Researcher: The target is a von Hippel-Lindau disease tumour suppressor beta domain-containing protein from Micromonospora, possibly just one domain: MRSTGGGRSTYVDFVNARRERVVVYWLDWDGRRRQYRTLGPGESYRQQTYVGHPWVVTNDRGWALACFQPEPETRRAVVR

The starting design is an 85-residue minibinder: GKTYTLQGSFNLKTKEASFPGAIEYNDKLLRFTLKYDDDDKKYILKAKYVDSNDEFDLDDYDVSIKLEDNGDDDTLTVTLTIKLD

The predicted pose of the binder on its target:
């Protein structure tokens, strides 16, 4: 998966609902993981992004837990 | 001319950033990457057309870069400001 151009600006509210730390990555134009934030248990933050820009959330070992696709409306991306 | 502001995440380990925002120029989209060159002690900004992946020459344009702490141990927030024209 990789980011594509031309999408509208939007937001994703990342929520770490796990009891361990998670790492939030943007999958860039070439499909490479670009780290944006580490979230502790129960932490959340709002990320500005674009429709067509996929995101991956991993544990501390780099194991993918979830993938999120931004929508034109701001959505919560809850990692359980 | 138009001034554009893009934000990205600068990785302190790899010393690179790729910017999620794209800038429209002459009906095409430009994407940007930043790298810190350890040998020359300089930041290198590159632009490419999203569709063709061809390099766009930035030599004639005004560019500024700002790096800010964002509370993450591994990254800085990088802001690119560019004036096209």
């Amino acid at each position: 998966m990789r980011s594509t151009g031309g999408g509208r600006s939007t937001y994703v509210d990342f929520v770490n609902a796990r009891r361990e730390r998670v790492v939030v990555y943007w999958l860039d134009w070439d499909g490479r993981r670009r780290q944006y934030r580490t979230l502790g248990p129960g932490e959340s933050y709002r990320q500005q992004t674009y429709v067509g820009h996929p995101w991956v959330v991993t544990n501390d070992r780099g194991w993918a837990l979830a993938c999120f696709q931004p929508e034109p409306e701001t959505r919560r991306a809850v990692v359980r | 001319g138009k001034t554009y502001t893009l934000q990205g995440s600068f990785n302190l380990k790899t010393k690179e950033a790729s910017f999620p925002g794209a800038i429209e120029y002459n009906d095409k989209l430009l994407r940007f990457t930043l790298k810190y060159d350890d040998d020359d002690k300089k930041y290198i900004l590159k632009a490419k057309y999203v569709d063709s992946n061809d390099e766009f020459d930035l030599d004639d344009y005004d560019v500024s870069i700002k790096l800010e702490d964002n509370g993450d141990d591994d990254t800085l927030t990088v802001t690119l400001t560019i004036k096209l024209d």

Where do they meet?

Modeller: Mostly along the target's strands, where Trp26, Tyr36 and Tyr50 offer aromatic surface and Arg34, Gln35 and Thr38 offer polar partners. Target loops add Gly5, Trp29 and Asp30. Every structure and binding outcome here comes from prediction, not measurement.

Researcher: Is the candidate with isoleucine in place of the binder's Pro20 and valine in place of its Arg31 predicted to bind more strongly or weakly?

Modeller: Far more weakly, with no reliable pose predicted. Pro20 rests against target Trp26 and Tyr50, while Arg31 meets target Trp29 and pairs with Asp30. Valine cannot keep that salt bridge, though either swap could be responsible.

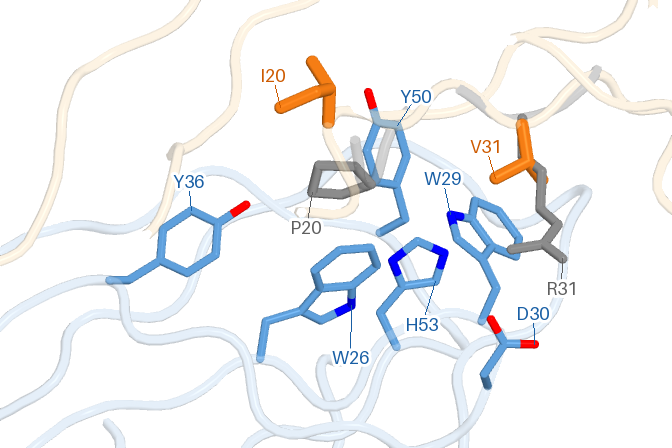
Ile20 and Val31 overlaid on the starting pose near target Trp26, Trp29 and Asp30, with old side chains gray, new ones orange and target residues blue. Here and below, any dashes link polar atoms that lie close in one sampled model; only those that persist from model to model count as bonds in the text.

Researcher: Explain whether leucine in place of Pro20 gains or loses predicted affinity.

Modeller: It gains predicted affinity. Leucine keeps target Trp26 and Tyr50 and also reaches Tyr36 and Trp55, so this loop position probably fills the aromatic patch better. This becomes the parent sequence, on which further swaps are made.

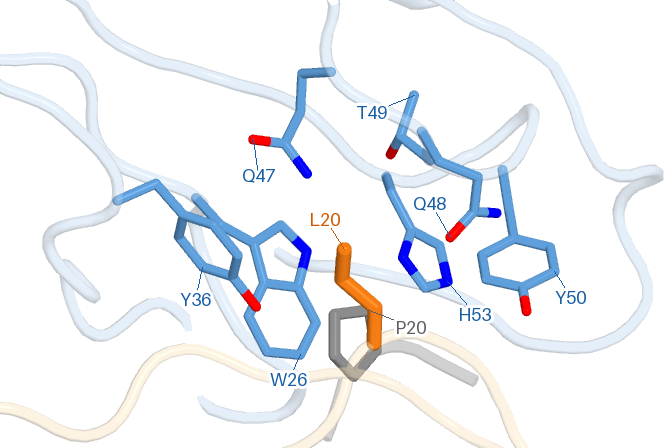
Leucine replacing Pro20 near target Trp26, Tyr36 and Tyr50.

Researcher: Should I be worried or hopeful about serine in place of Leu29?

Modeller: Worried: binding is predicted to worsen sharply. Leu29, on the fourth strand, lies against target Gly5, whereas serine makes no lasting contact. Glycine leaves backbone exposed, which a larger nonpolar side chain presumably covers better.

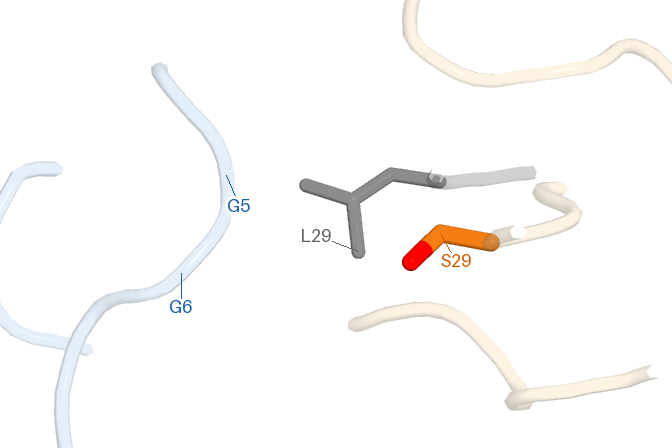
Serine replacing Leu29 near target Gly5 and Gly6.

Researcher: Do methionine in place of Leu6 and glutamate in place of Asp72 push modelled affinity up or down?

Modeller: Far down, in the model. Position 6 loses its faint contact with target Tyr50. Asp72 meets target Arg37 and hydrogen-bonds to Thr38's backbone, but the longer glutamate only grazes Gln35 and Thr38. The pose shifts, separating binder Ser18, Leu20 and Asp74 from target Arg34, Tyr50 and Gln35, respectively.

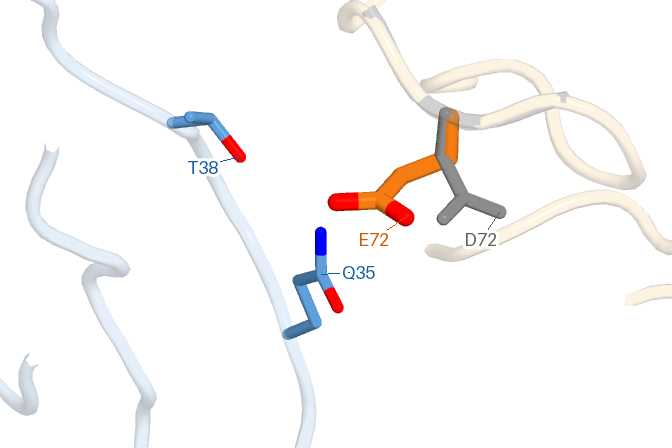
Glutamate replacing Asp72 near target Gln35 and Thr38, with the parent overlaid on the new pose.

Researcher: Does tryptophan in place of Asp72 make a stronger or weaker predicted binder?

Modeller: A much weaker one, without a dependable predicted pose. The bulky ring probably cannot reproduce aspartate's hydrogen bond to the target backbone.

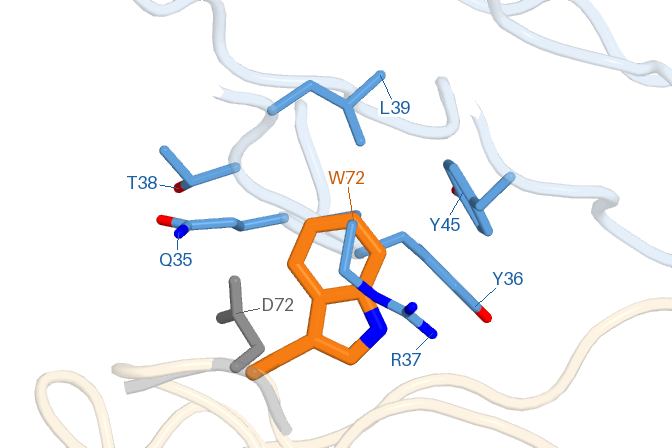
Trp72 overlaid on the parent's pose near target Arg37 and Thr38.

Researcher: Is predicted affinity gained or lost with methionine in place of Ser9 and leucine in place of Asn11?

Modeller: Neither; it is predicted to hold, and the parent sequence stays. Methionine keeps target Tyr36 but drops serine's hydrogen bond to Gln35's backbone. Leucine sits against target Gln35, which asparagine only brushes. That may offset the losses, which include binder Asp72's backbone bond and Thr75's contact with target Gln35.

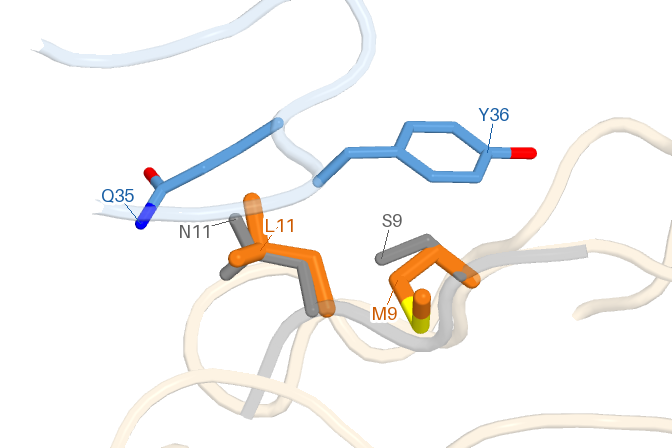
Met9 and Leu11 near target Gln35 and Tyr36.

Researcher: How should I feel about isoleucine in place of both Ser9 and Ser18, glutamate in place of Asp62 and asparagine in place of Asp74?

Modeller: Binding is predicted to worsen greatly. Ile9 keeps target Tyr36, Ile18 keeps target Trp26 and Arg34, and position 62 stays uninvolved. However, binder positions 9, 72 and 74 lose their hydrogen bonds and Thr75 leaves target Gln35, plausibly loosening the polar edge.

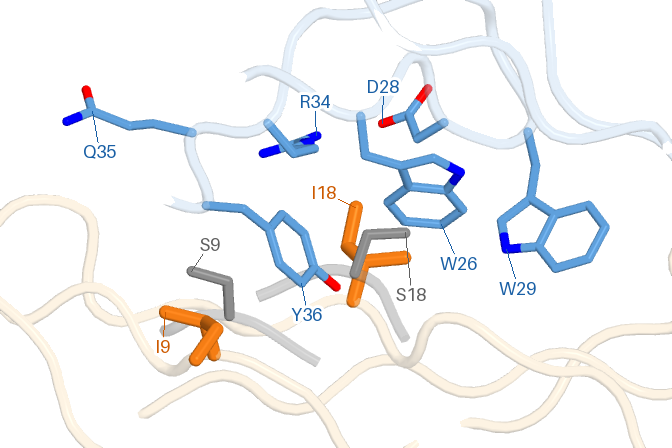
Ile18 and Ile9 near target Trp26, Arg34 and Tyr36.

Researcher: Which way does expected affinity move with glycine in place of Gln7, methionine in place of Glu16 and proline in place of both Asp72 and Asp74?

Modeller: Steeply down, with no trustworthy pose predicted. Gln7 only skims target Tyr36, but Glu16 pairs with target Arg34, and both aspartates make hydrogen bonds. Methionine and proline lack those polar groups, though the individual costs cannot be separated.

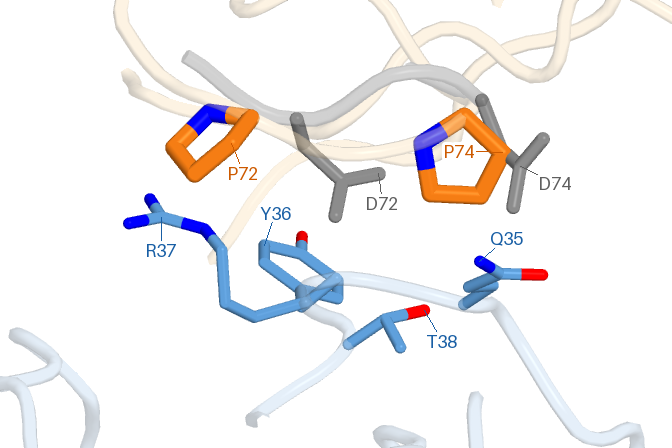
Pro72 and Pro74 overlaid on the parent's pose near target Gln35 and Thr38.

Researcher: Is the candidate with alanine in place of Ser18 and serine in place of Leu29 predicted to be stronger or weaker?

Modeller: Weaker, by prediction. Alanine keeps target Trp26 and Arg34, while Ser29 again loses target Gly5. The drop is smaller than with Ser29 alone, suggesting that alanine helps.

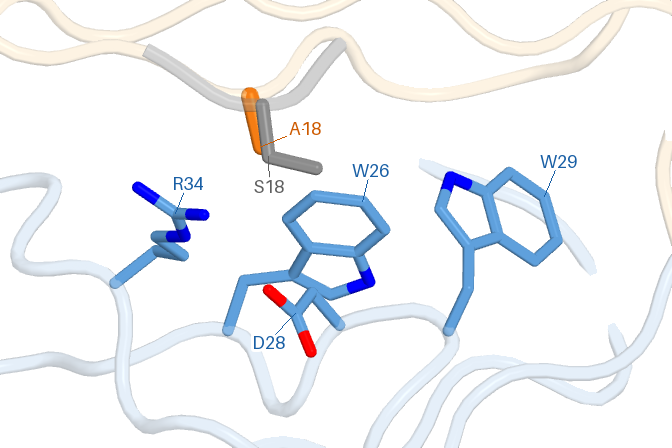
Alanine replacing Ser18 near target Trp26 and Arg34.

Researcher: Explain whether tryptophan in place of Leu20 gains or loses computed affinity.

Modeller: It loses heavily, and no convincing pose is computed. The target's aromatic patch accommodates leucine but may lack room for a rigid double ring.

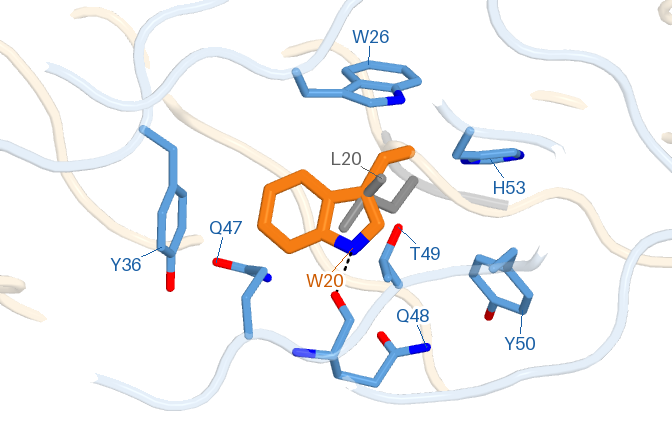
Tryptophan replacing Leu20 near target Trp26, Tyr36 and Tyr50.

Researcher: Should valine in place of Phe19 worry or encourage me?

Modeller: Worry you: predicted binding is far worse, and the pose is uncertain. Phe19 only lightly touches target Trp26 and Trp29, which hardly explains this. Its ring might support the binder's own structure beside Leu20.

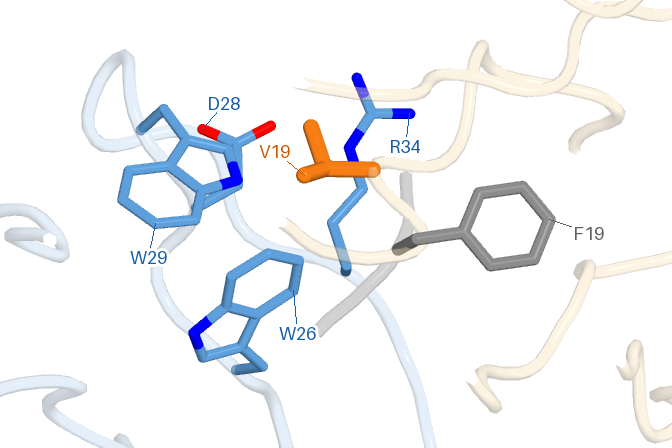
Val19 overlaid on the parent's pose near target Trp26 and Trp29.

Researcher: I'd welcome your opinion on whether lysine in place of Ser9 and isoleucine in place of Leu20 push predicted affinity up or down.

Modeller: Far down, with no settled pose predicted. Lysine may bring positive charge near the target's arginines, and isoleucine branches closer to the backbone, perhaps fitting the aromatic patch poorly. Neither swap is isolated.

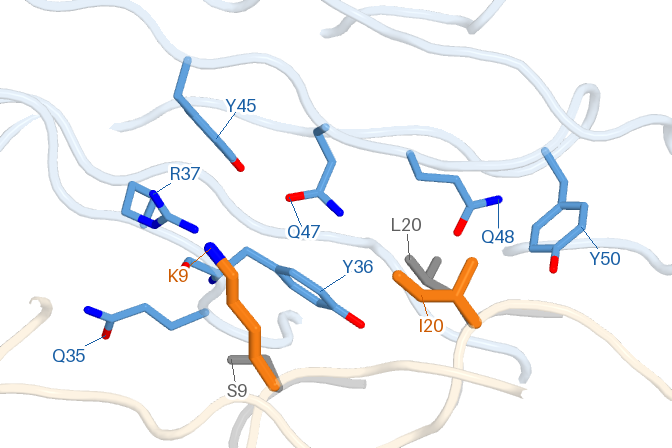
Ile20 and Lys9 overlaid on the parent's pose near target Gln35, Tyr36 and Tyr50.

Researcher: Is modelled binding stronger or weaker with arginine in place of Leu20, alanine in place of Gly21, serine in place of Ala22 and glutamate in place of Asp74?

Modeller: Much weaker, and the model cannot place the binder reliably. Charge in leucine's nonpolar seat is one suspect, but the swaps also alter residues facing target Trp29, His53 and Gln35.

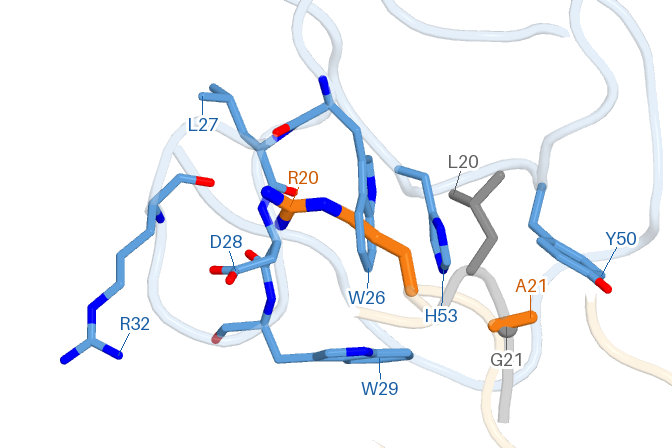
Arg20 and Ala21 overlaid on the parent's pose near target Trp26, Trp29 and Tyr50.

Researcher: Do valine in place of Gly21 and histidine in place of Arg31 gain or lose predicted affinity?

Modeller: They lose a great deal, leaving no credible predicted pose. Valine may crowd target Trp29, Tyr50 and His53, which glycine just grazes. Histidine, shorter and mostly neutral, is unlikely to keep the salt bridge to target Asp30.

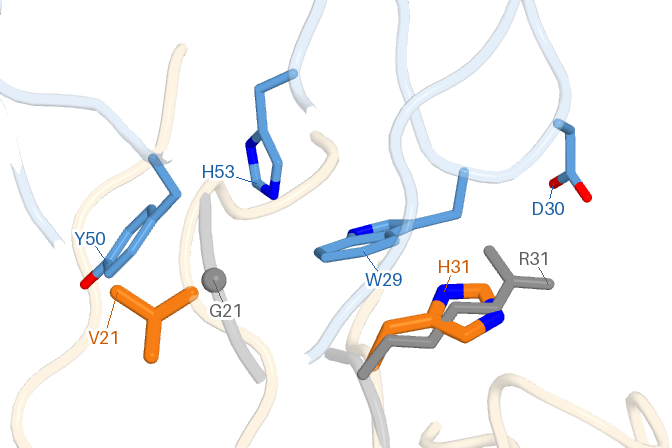
Val21 and His31 near target Trp29, Asp30 and His53.

Researcher: Should I be hopeful or worried about proline in place of Leu20 and aspartate in place of Asn70?

Modeller: Worried; binding is expected to fall sharply. Restoring proline gives up target Tyr36 and Trp55, probably the main cost, although position 70 also loses a marginal contact with target Arg37.

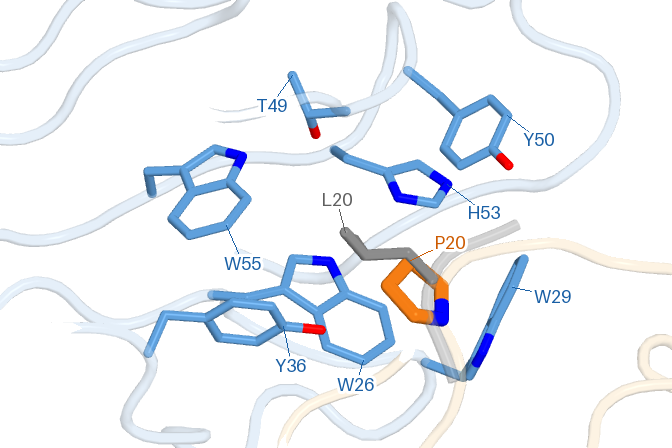
Proline replacing Leu20 near target Trp26, Tyr36, Tyr50 and Trp55.

Researcher: Does glutamine in place of Thr75 push computed affinity up or down?

Modeller: Neither direction, the prediction suggests, so the parent sequence stays. Threonine leans on target Gln35, while glutamine lies against target Tyr36 and hydrogen-bonds to its backbone, apparently an even trade.

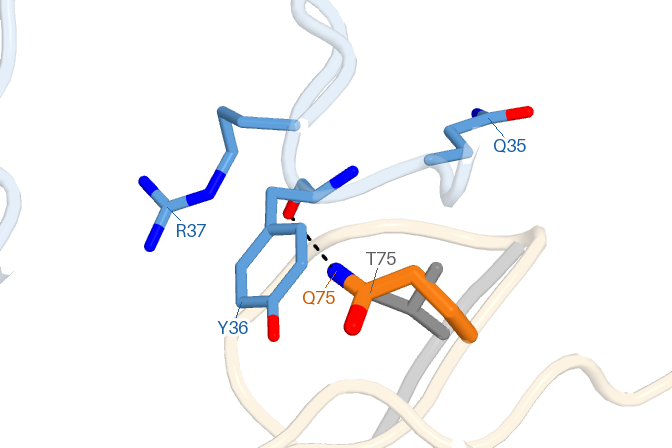
Glutamine replacing Thr75 near target Gln35 and Tyr36.

Researcher: Is predicted binding stronger or weaker with alanine in place of Ser9, glutamate in place of Leu76, aspartate in place of Thr77 and asparagine in place of Asp85?

Modeller: Stronger, by prediction, and all four enter the parent sequence. Position 77, previously unengaged, forms a salt bridge with target Arg37, and binder Thr75 gains a hydrogen bond to target Tyr36's backbone. Ala9 keeps that tyrosine but loses serine's hydrogen bond, binder Ser18 leaves target Trp26, and positions 76 and 85 make no lasting contact. The charge pair is a plausible but unisolated cause.

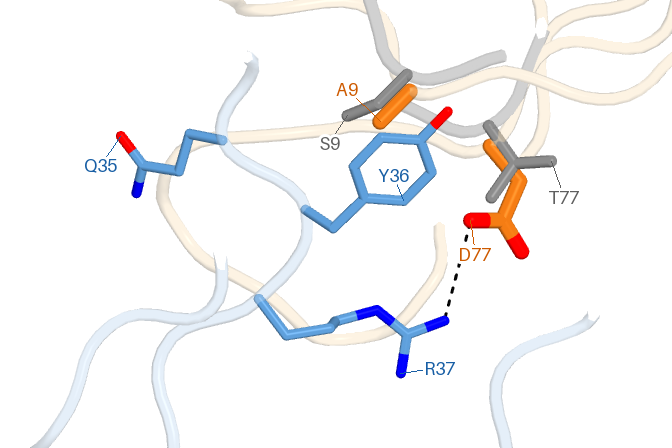
Ala9 and Asp77 near target Gln35, Tyr36 and Arg37.

Researcher: Explain whether alanine in place of Ser18 and lysine in place of Asp60 gain or lose modelled affinity.

Modeller: They gain modelled affinity, and both are kept. Alanine holds target Arg34 and regains Trp26, whose ring may prefer a methyl to a hydroxyl. Binder Gly21 gains a backbone hydrogen bond to target His53, while binder Phe19 loses one to target Trp29. Position 60 stays off the interface, though an indirect contribution is possible.

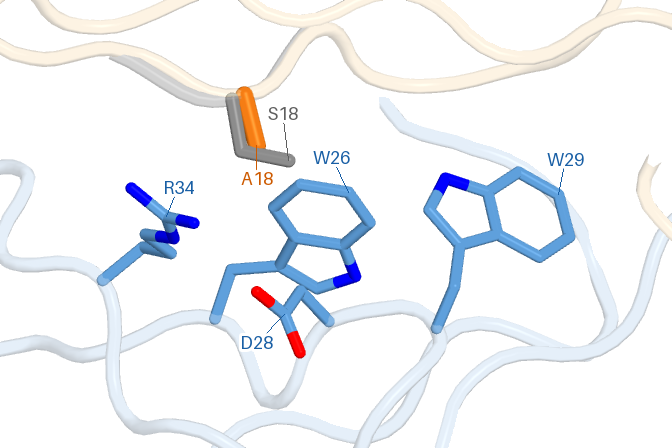
Alanine replacing Ser18 near target Trp26, Trp29 and Arg34.

Researcher: Which candidate is best overall?

Modeller: That last one, predicted to bind far better than the start, with a confidently modelled interface: GKTYTLQGAFNLKTKEAAFLGAIEYNDKLLRFTLKYDDDDKKYILKAKYVDSNDEFDLDKYDVSIKLEDNGDDDTEDVTLTIKLN

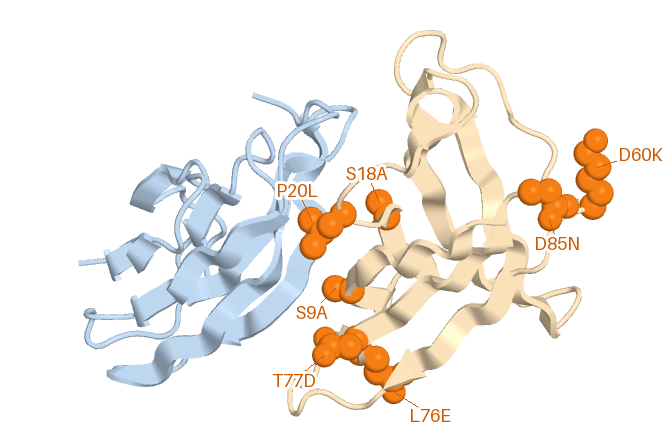
The final complex, with target pale blue, binder pale orange and side chains changed from the start as orange spheres.

Researcher: What does this target want from a binder?

Modeller: The predictions favor leucine at binder position 20, among target Trp26, Tyr36, Tyr50, His53 and Trp55. Around it, they favor keeping the binder's Phe19, small residues at 9, 18, 21 and 22, Leu29 against target Gly5, and Val50 against target Trp29.

The favored polar contacts pair binder Glu16, Arg31 and Asp77 with target Arg34, Asp30 and Arg37, respectively. Binder Asp72, Asp74 and Thr75 hydrogen-bond along the target strand from Gln35 to Thr38. Many of these preferences rest on combined swaps or contacts alone.

The clearest things to avoid, from single swaps, are tryptophan at 20 or 72, proline at 20, valine at 19 and serine at 29.